# A nanobody against Weissella cysteine desulfurase

The starting design is a nanobody (VHH) modelled against a cysteine desulfurase sequence from Weissella, possibly a single domain of the protein.

Target: MAFEEVVTVPGDPQKYRLNVAVKRYALLDLGFVRNNAGAYVMERSLQPMKGLAKAIKLKVVVNQDLTGIKIKTVNPVGTAKVNIFNLADNSALLELYHYYLDELVTREILQLVA

Starting design: QVQLQESGGGLVQPGGSLRLSCAASGRAVSPYYMSWFRQAPGKEREFVAVAFGGIPKTFYADSVQGRFTVSRDDAKNTVYLQMNSLKPEDTAVYYCAIDVMEGSGKDVEYWGQGTQVTVSA

A model of the two together, with the target as the first chain:
Amino acid sequence: MAFEEVVTVPGDPQKYRLNVAVKRYALLDLGFVRNNAGAYVMERSLQPMKGLAKAIKLKVVVNQDLTGIKIKTVNPVGTAKVNIFNLADNSALLELYHYYLDELVTREILQLVA
Amino acid sequence: QVQLQESGGGLVQPGGSLRLSCAASGRAVSPYYMSWFRQAPGKEREFVAVAFGGIPKTFYADSVQGRFTVSRDDAKNTVYLQMNSLKPEDTAVYYCAIDVMEGSGKDVEYWGQGTQVTVSA
Repeated sequence: MAFEEVVTVPGDPQKYRLNVAVKRYALLDLGFVRNNAGAYVMERSLQPMKGLAKAIKLKVVVNQDLTGIKIKTVNPVGTAKVNIFNLADNSALLELYHYYLDELVTREILQLVA
Repeated sequence: QVQLQESGGGLVQPGGSLRLSCAASGRAVSPYYMSWFRQAPGKEREFVAVAFGGIPKTFYADSVQGRFTVSRDDAKNTVYLQMNSLKPEDTAVYYCAIDVMEGSGKDVEYWGQGTQVTVSA
């Protein structure tokens, strides 16, 4: 419901937060797009074996004032959360999930939280 | 915009080998995974292999594990599929595909035109 300062995705023990140095231009350079509420949204496919229309997605949302974040893994149409850590045969999915979040850490959108 | 061009298909005897290439243009592919799919007549398109961008990870369909090797040369913007120990069941049109983010906030899927592989005596 609300944006959080610290986020944990169900099944993932790693916590994330919005990087204190985050910049609007960095979000835009990484392909985030503003929605009607002014938040920055990015959605990436996590299942190369299924094709785009059938793949579970990683959805990342940063609020308009850059104070909070949502990170979700959702069904192909984006309407319901999916616990990707409980799925059978999820190794490629989890590799992409971690790769995309690690890239956001490297690009100073996210920080790891101990 | 990404264009993908497959090559290297052909006719080969059972037990033979072929190497497919997929050259990309319009964008550097290094940050993106690239996949191979195939479609035999009358069947749905099925996954074959994927090579991740950014990390040296690959995944294969069970039917090709141990026989096919996917690799990439990001400097040449190209992904390869080395197919060994070919069987008649491998006969299909082979497609490469990439999912890229076009500034829309969402992935866009691009496909090559396909290259025919025929395995017969």

Numbering is sequential along each chain and follows no antibody scheme. All structures and effects here are computed, and none has been confirmed by experiment.

The binder's CDR2 lies along the target helix bearing Glu95, Leu96 and Tyr99, while CDR3 meets the target strand at Glu43 to Ser45 and reaches Leu52. In between, binder Tyr33 and Val50 cover target Pro48, and framework Phe37 and Phe47 rest on target Met49. Each variant carries replacements in the binder and is compared with the baseline, the best design up to that point.

## The three CDRs at the helix and strand

The first variant is Val29His + Tyr32Ile + Lys57Leu. Val29 has no lasting contact, Tyr32 grazes target Arg44, and Lys57 forms a salt bridge with target Glu95. The combination is predicted to be strongly deleterious. No reliable binding mode emerges, so the cause is unclear, although leucine cannot keep the charge pair.

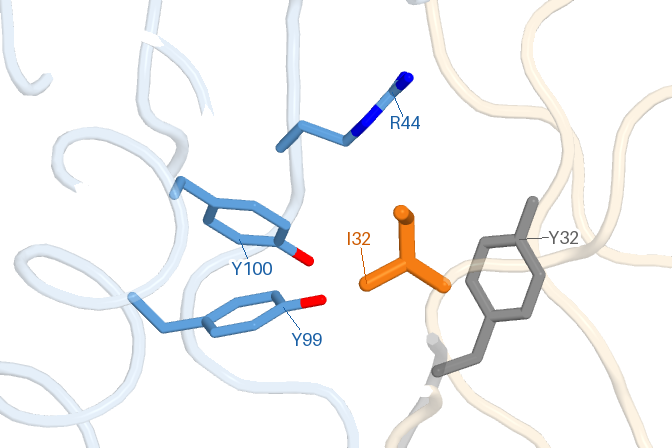
Tyr32Ile near target Arg44, Tyr99 and Tyr100, with the old side chain gray, the new one orange and target residues blue. Here and below, any dashes link polar atoms that lie close in one sampled model; some don't hold up in repeat predictions, and the text doesn't count them.

Gly105His + Asp107Lys changes CDR3, where Gly105 hydrogen-bonds backbone to backbone with target Glu43, and Asp107 pairs with target Arg44 and bonds to the Ser45 backbone. This variant underperforms badly in silico and cannot be placed with confidence. Lysine may be repelled by the target arginine, and histidine may crowd the strand.

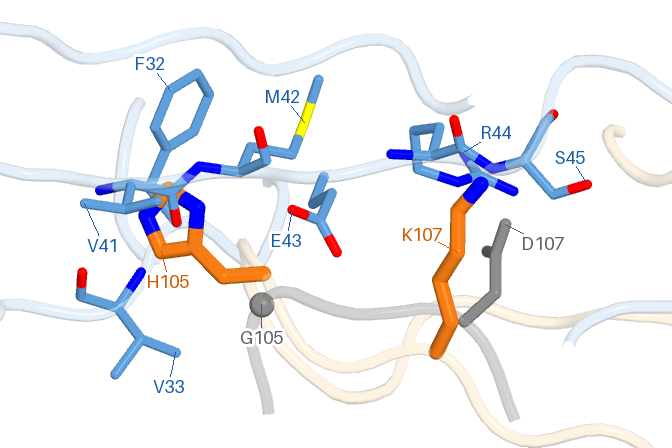
Gly105His + Asp107Lys overlaid on the earlier pose, near target Glu43, Arg44 and Ser45.

Tyr32Ile + Lys57Leu again alters the light touch on target Arg44 and the salt bridge to Glu95, this time keeping binder Val29. A weaker binder is expected. Ile32 reaches target Tyr100, and Leu57 lies against Glu95 without balancing its charge. Binder Phe52 and Phe59 also lose some helix contact, suggesting a looser CDR2.

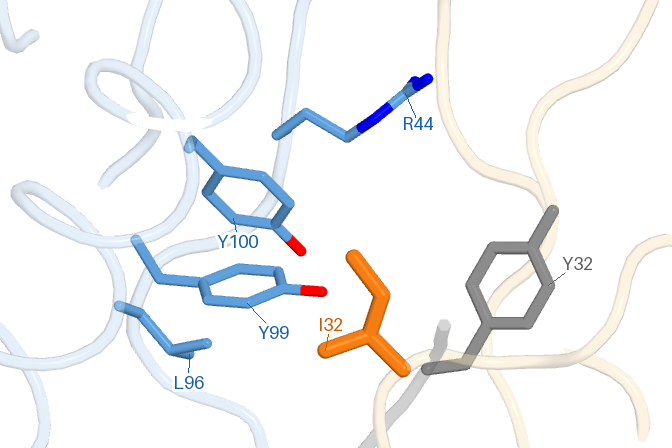
Tyr32Ile with target Arg44, Leu96, Tyr99 and Tyr100.

Tyr33Leu + Ile55Leu + Glu109Asn spans all three loops. Tyr33 covers target Pro48 and Leu96, Ile55 leans on target Tyr99, and Glu109 bonds to the target Leu52 backbone. The set is predicted to be severely deleterious. With no dependable model of the complex, the loss cannot be traced to any one replacement.

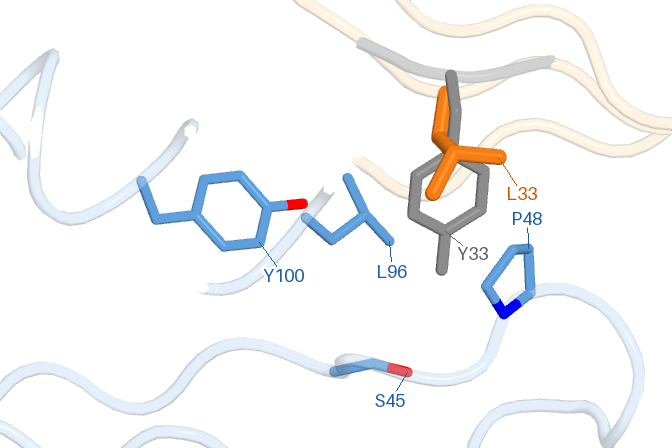
Tyr33Leu overlaid on the earlier pose, with target Ser45, Pro48, Leu96 and Tyr100.

Ile55Arg + Lys57Leu replaces the CDR2 residues that meet target Tyr99 and Glu95, respectively. The predicted effect is neutral. Arg55 rests on Tyr99 and hydrogen-bonds to it through its own backbone, while Leu57 turns to target Leu96 and Tyr99. These gains may offset the missing salt bridge.

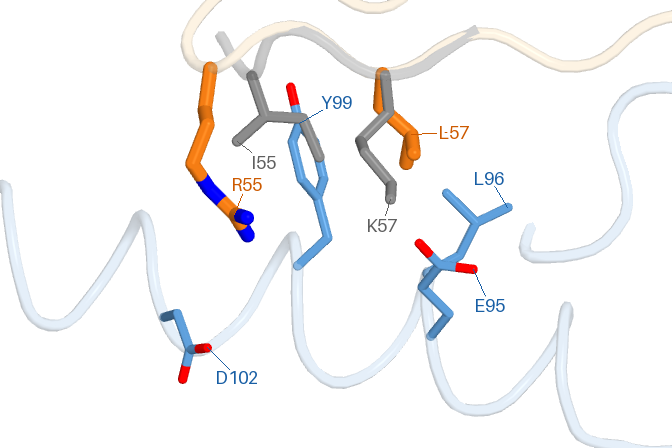
Ile55Arg + Lys57Leu near target Glu95, Leu96, Tyr99 and Asp102, with the old binder overlaid on the new pose.

In Tyr33Met + Val108Gln, the outgoing tyrosine sits on target Pro48 and Leu96, and the valine only brushes target Leu52. The pair underperforms in silico. The binder shifts, Met33 moves to target Ser45, and binder Phe37 leaves target Met49, while Gln108 stays peripheral. A flexible methionine probably seats this patch less firmly than a ring.

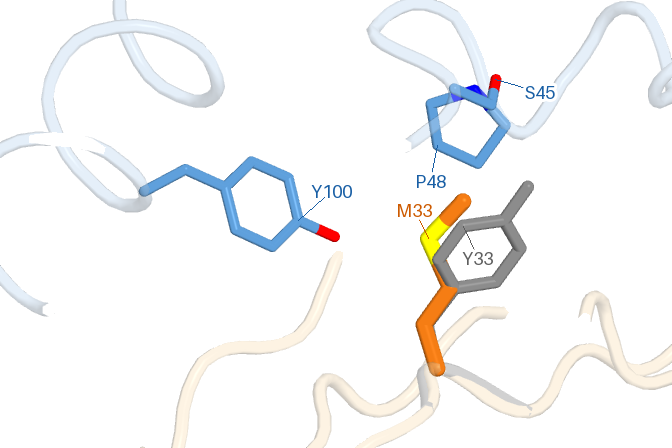
Tyr33Met with target Ser45, Pro48 and Tyr100, the old binder overlaid on the new pose.

Lys57Asn + Gly105Tyr + Asp107Thr changes the binder's partners for target Glu95, Glu43 and Arg44. The result is expected to bind more weakly. It docks differently, with Asn57 on target Pro48 and neither Tyr105 nor Thr107 holding the target. Losing polar links on both sides may leave too little to fix the orientation.

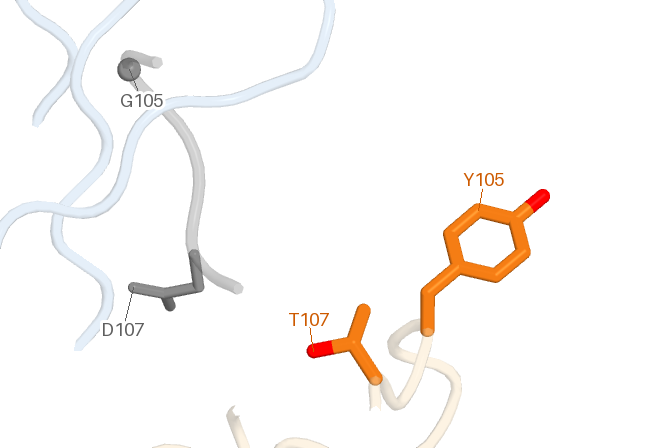
Gly105Tyr + Asp107Thr, with the old binder overlaid on the new pose and no target residue close enough to draw.

## The aromatic patch and the CDR3 edge

Tyr32Ile + Phe52Ile exchanges the ring that skims target Arg44 and the ring lying on target Glu95 and Leu96. It is predicted to be beneficial and becomes the baseline. Ile32 now presses against Arg44, and Ile52 keeps Leu96. Between them, binder Tyr33 gains hydrogen bonds to target Tyr100 and the Ser45 backbone. Smaller neighbours may let that tyrosine settle, though neither replacement is tested alone.

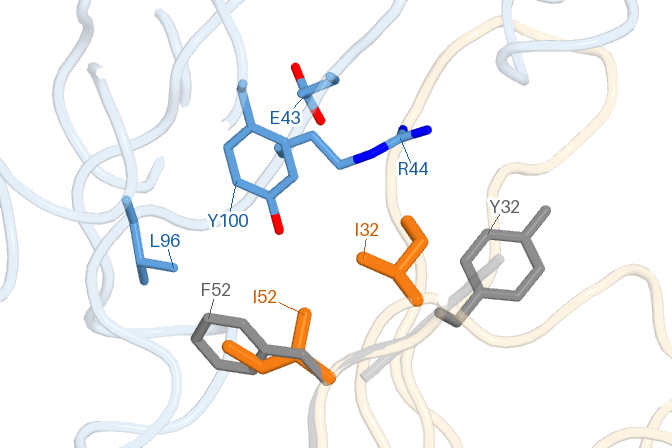
Tyr32Ile + Phe52Ile near target Glu43, Arg44, Leu96 and Tyr100, with the old binder overlaid on the new pose.

Next comes Phe59Tyr + Gly105Ile. In the new baseline, Phe59 contacts target Met49, Ala92 and Leu96, and Gly105 skims target Val33, Val41 and Glu43. A much weaker binder is expected. Tyr59 leaves Ala92 and Leu96 for Pro48 and Met49, and Ile105 finds no steady partner. The hydroxyl may suit this nonpolar patch poorly, or branched isoleucine may strain the loop.

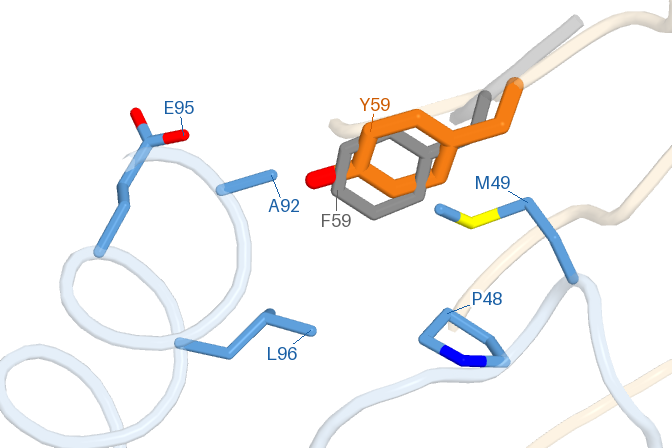
Phe59Tyr among target Pro48, Met49, Ala92, Glu95 and Leu96.

Tyr33Val + Gly105Arg + Asp107Pro replaces the tyrosine bonded to target Ser45 and Tyr100, the lightly touching glycine, and an aspartate whose backbone now bonds to target Glu43. In silico it performs on a par with the baseline and is not kept. Val33 hardly reaches the target, Arg105 meets target Asn35, and Pro107 sits against target Glu43 and Leu52. Gains in CDR3 may mask the loss of the ring.

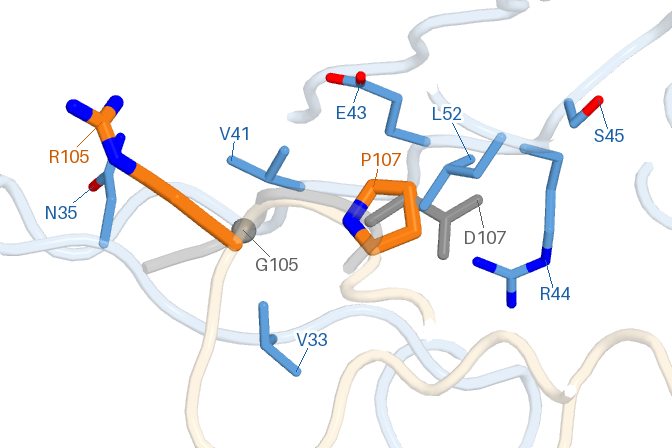
Gly105Arg + Asp107Pro near target Asn35, Glu43, Arg44 and Leu52.

In Ile55Arg + Asp99Glu + Asp107Pro, the original residues respectively lean on target Tyr99, graze target Ser45 and Leu52, and contact target Glu43 and Leu52. The variant outperforms the baseline in silico and takes its place. Arg55 hydrogen-bonds with target Tyr99, which binder Ile52 and Gly53 now also engage. Binder Glu99 makes only light contact, while Pro107 keeps the aspartate's packing without its hydrogen bond. A better-held helix and a stiffer CDR3 could both contribute.

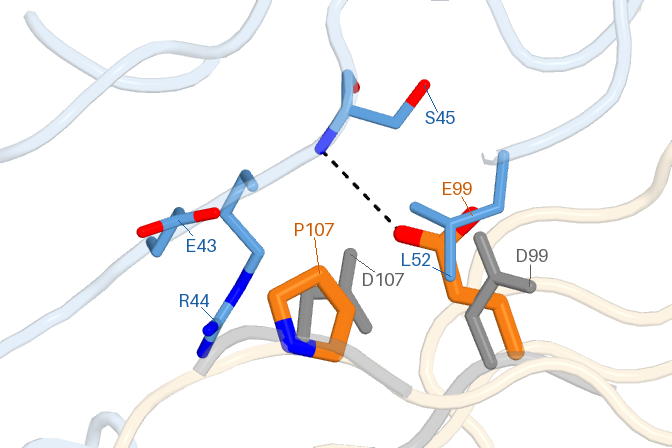
Asp99Glu + Asp107Pro with target Glu43, Arg44, Ser45 and Leu52.

Met101Thr + Val108Asp acts on a methionine lying against target Glu43 and a valine at the fringe of target Leu52. It is expected to be a stronger binder, and both replacements are carried forward. Thr101 hydrogen-bonds to target Arg44, whereas Asp108 remains marginal. A small polar residue plausibly suits this charged strand better than methionine, though the added negative charge may also help.

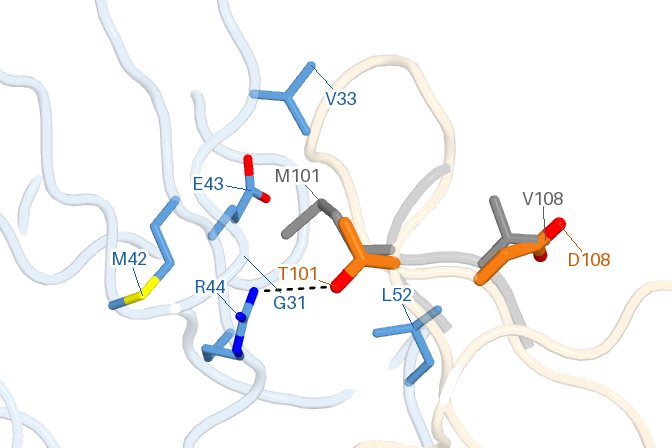
Met101Thr + Val108Asp near target Glu43, Arg44 and Leu52.

Tyr33Val + Gly105Arg returns with Pro107 already in place. Tyr33 here spans target Ser45, Pro48, Leu96 and Tyr100, and Gly105 still only skims the target. The predicted effect is deleterious. Arg105 spreads over target Val33, Asn35 and Val41, but binder Val33 retains little contact, and CDR2 loosens from target Tyr99. Valine is probably too short to link strand and helix, a cost that Asp107Pro may have hidden earlier.

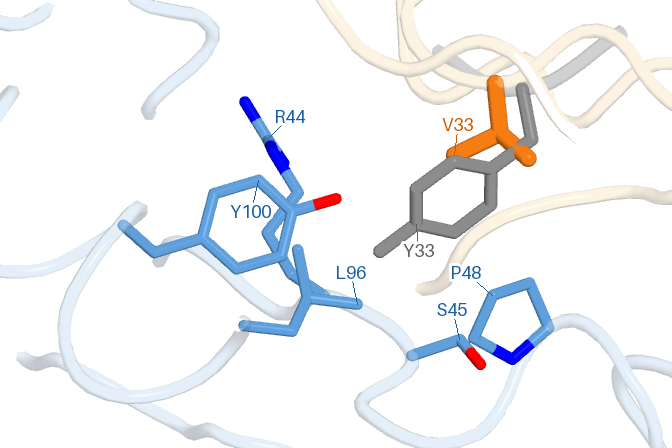
Tyr33Val with target Arg44, Ser45, Pro48, Leu96 and Tyr100.

## The rim and its charged contacts

Val29His + Ser30Leu + Glu109Gln changes two CDR1 residues that lack steady contacts, along with the glutamate bonded to the target Leu52 backbone. It is predicted to be neutral, and the baseline stands. His29 and Leu30 stay clear of the target, and Gln109 preserves both the bond and the packing. Reach and hydrogen bonding seem to matter more than charge at binder position 109.

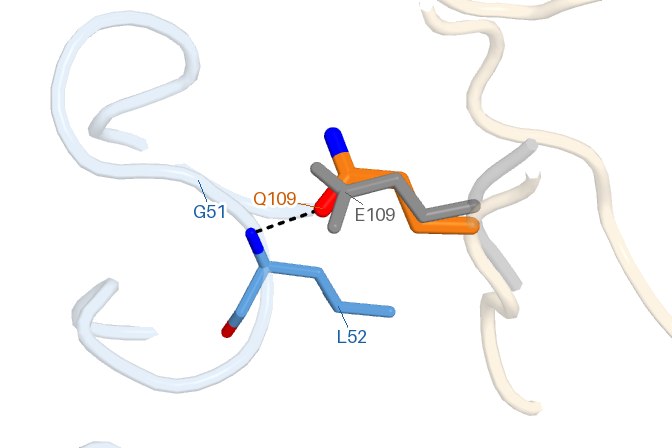
Glu109Gln beside target Gly51 and Leu52.

Lys57Leu + Lys106Leu replaces lysines that form salt bridges with target Glu95 and Glu43, respectively. This variant underperforms by a wide margin in silico. Leu57 lies on target Glu95, Leu96 and Tyr99, Leu106 disengages, and binder Ile52 and Gly53 lose target Tyr99. Nonpolar contact apparently cannot make up for leaving both glutamates unpaired.

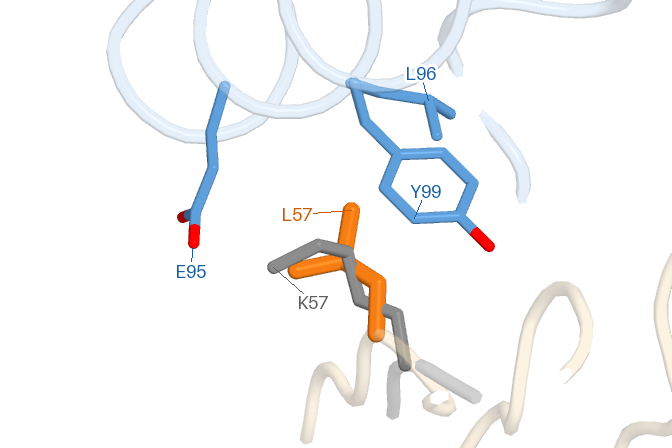
Lys57Leu with target Glu95, Leu96 and Tyr99.

Ser30Leu + Lys57Leu combines a position away from the target with the lysine paired to target Glu95. It is expected to be a weaker binder. Leu30 touches nothing consistently, and although Leu57 fits against the helix, the hydrogen bonds from binder Gly53 and Arg55 to target Tyr99 disappear. Since Ser30Leu appeared in a neutral variant, Lys57Leu is the likelier cause.

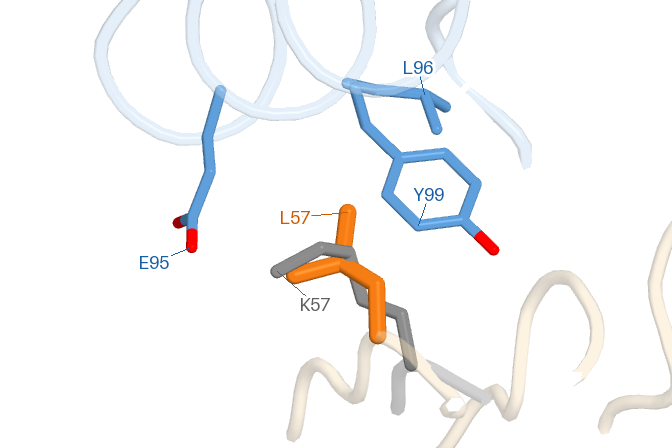
Lys57Leu against target Glu95, Leu96 and Tyr99.

Val29His + Lys57Leu + Lys106Leu alters the non-contacting valine and the lysines bridging to target Glu95 and Glu43. The prediction is strongly deleterious. His29 remains free, Leu57 lies on the helix, Leu106 merely grazes Glu43, and CDR2 again slackens at target Tyr99. Both variants with Lys106Leu fall further than Ser30Leu + Lys57Leu, suggesting that Lys106 matters in its own right.

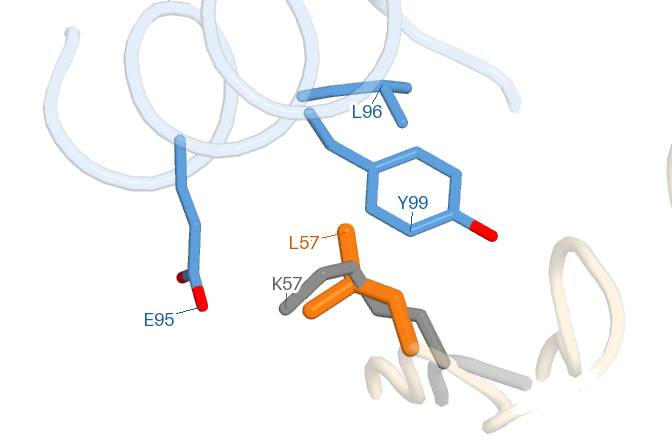
Lys57Leu beside target Glu95, Leu96 and Tyr99.

## The whole interface

The best design carries Tyr32Ile + Phe52Ile + Ile55Arg + Asp99Glu + Met101Thr + Asp107Pro + Val108Asp. It far outperforms the starting design in silico, and its interface is predicted with confidence.

Final design: QVQLQESGGGLVQPGGSLRLSCAASGRAVSPIYMSWFRQAPGKEREFVAVAIGGRPKTFYADSVQGRFTVSRDDAKNTVYLQMNSLKPEDTAVYYCAIEVTEGSGKPDEYWGQGTQVTVSA

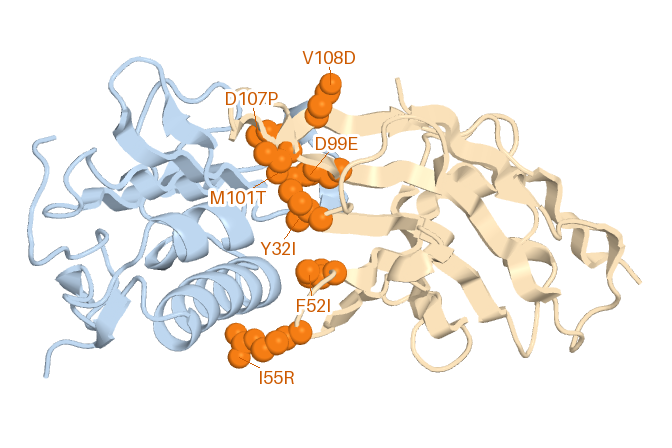
The final complex, with the target pale blue, the binder pale orange and side chains that differ from the start as orange spheres.

The predictions favor a nonpolar centre with polar contacts on either side. Binder Phe37, Phe47, Val50 and Phe59 cover target Pro48 and Met49, while Tyr33 supplies a ring and hydroxyl that link target Ser45 to Tyr100. Isoleucines at binder positions 32 and 52 suit that arrangement. On the helix, the models favor Gly53 and Arg55 at target Tyr99, and a positive Lys57 opposite target Glu95.

Along the strand, they favor Lys106 opposite target Glu43, a small polar Thr101 at target Arg44, and Pro107 against target Glu43 and Leu52. Binder Glu99 bonds to the target Ser45 backbone in the final model, and either glutamate or glutamine at 109 reaches the target Leu52 backbone. Binder positions 29 and 30 appear tolerant.

The predictions argue against trading the interface lysines for leucine or giving up the ring at binder position 33. No variant that enlarges binder Gly105 comes out ahead either. Because the replacements are all tested in groups, these preferences are firmer for combinations than for single residues.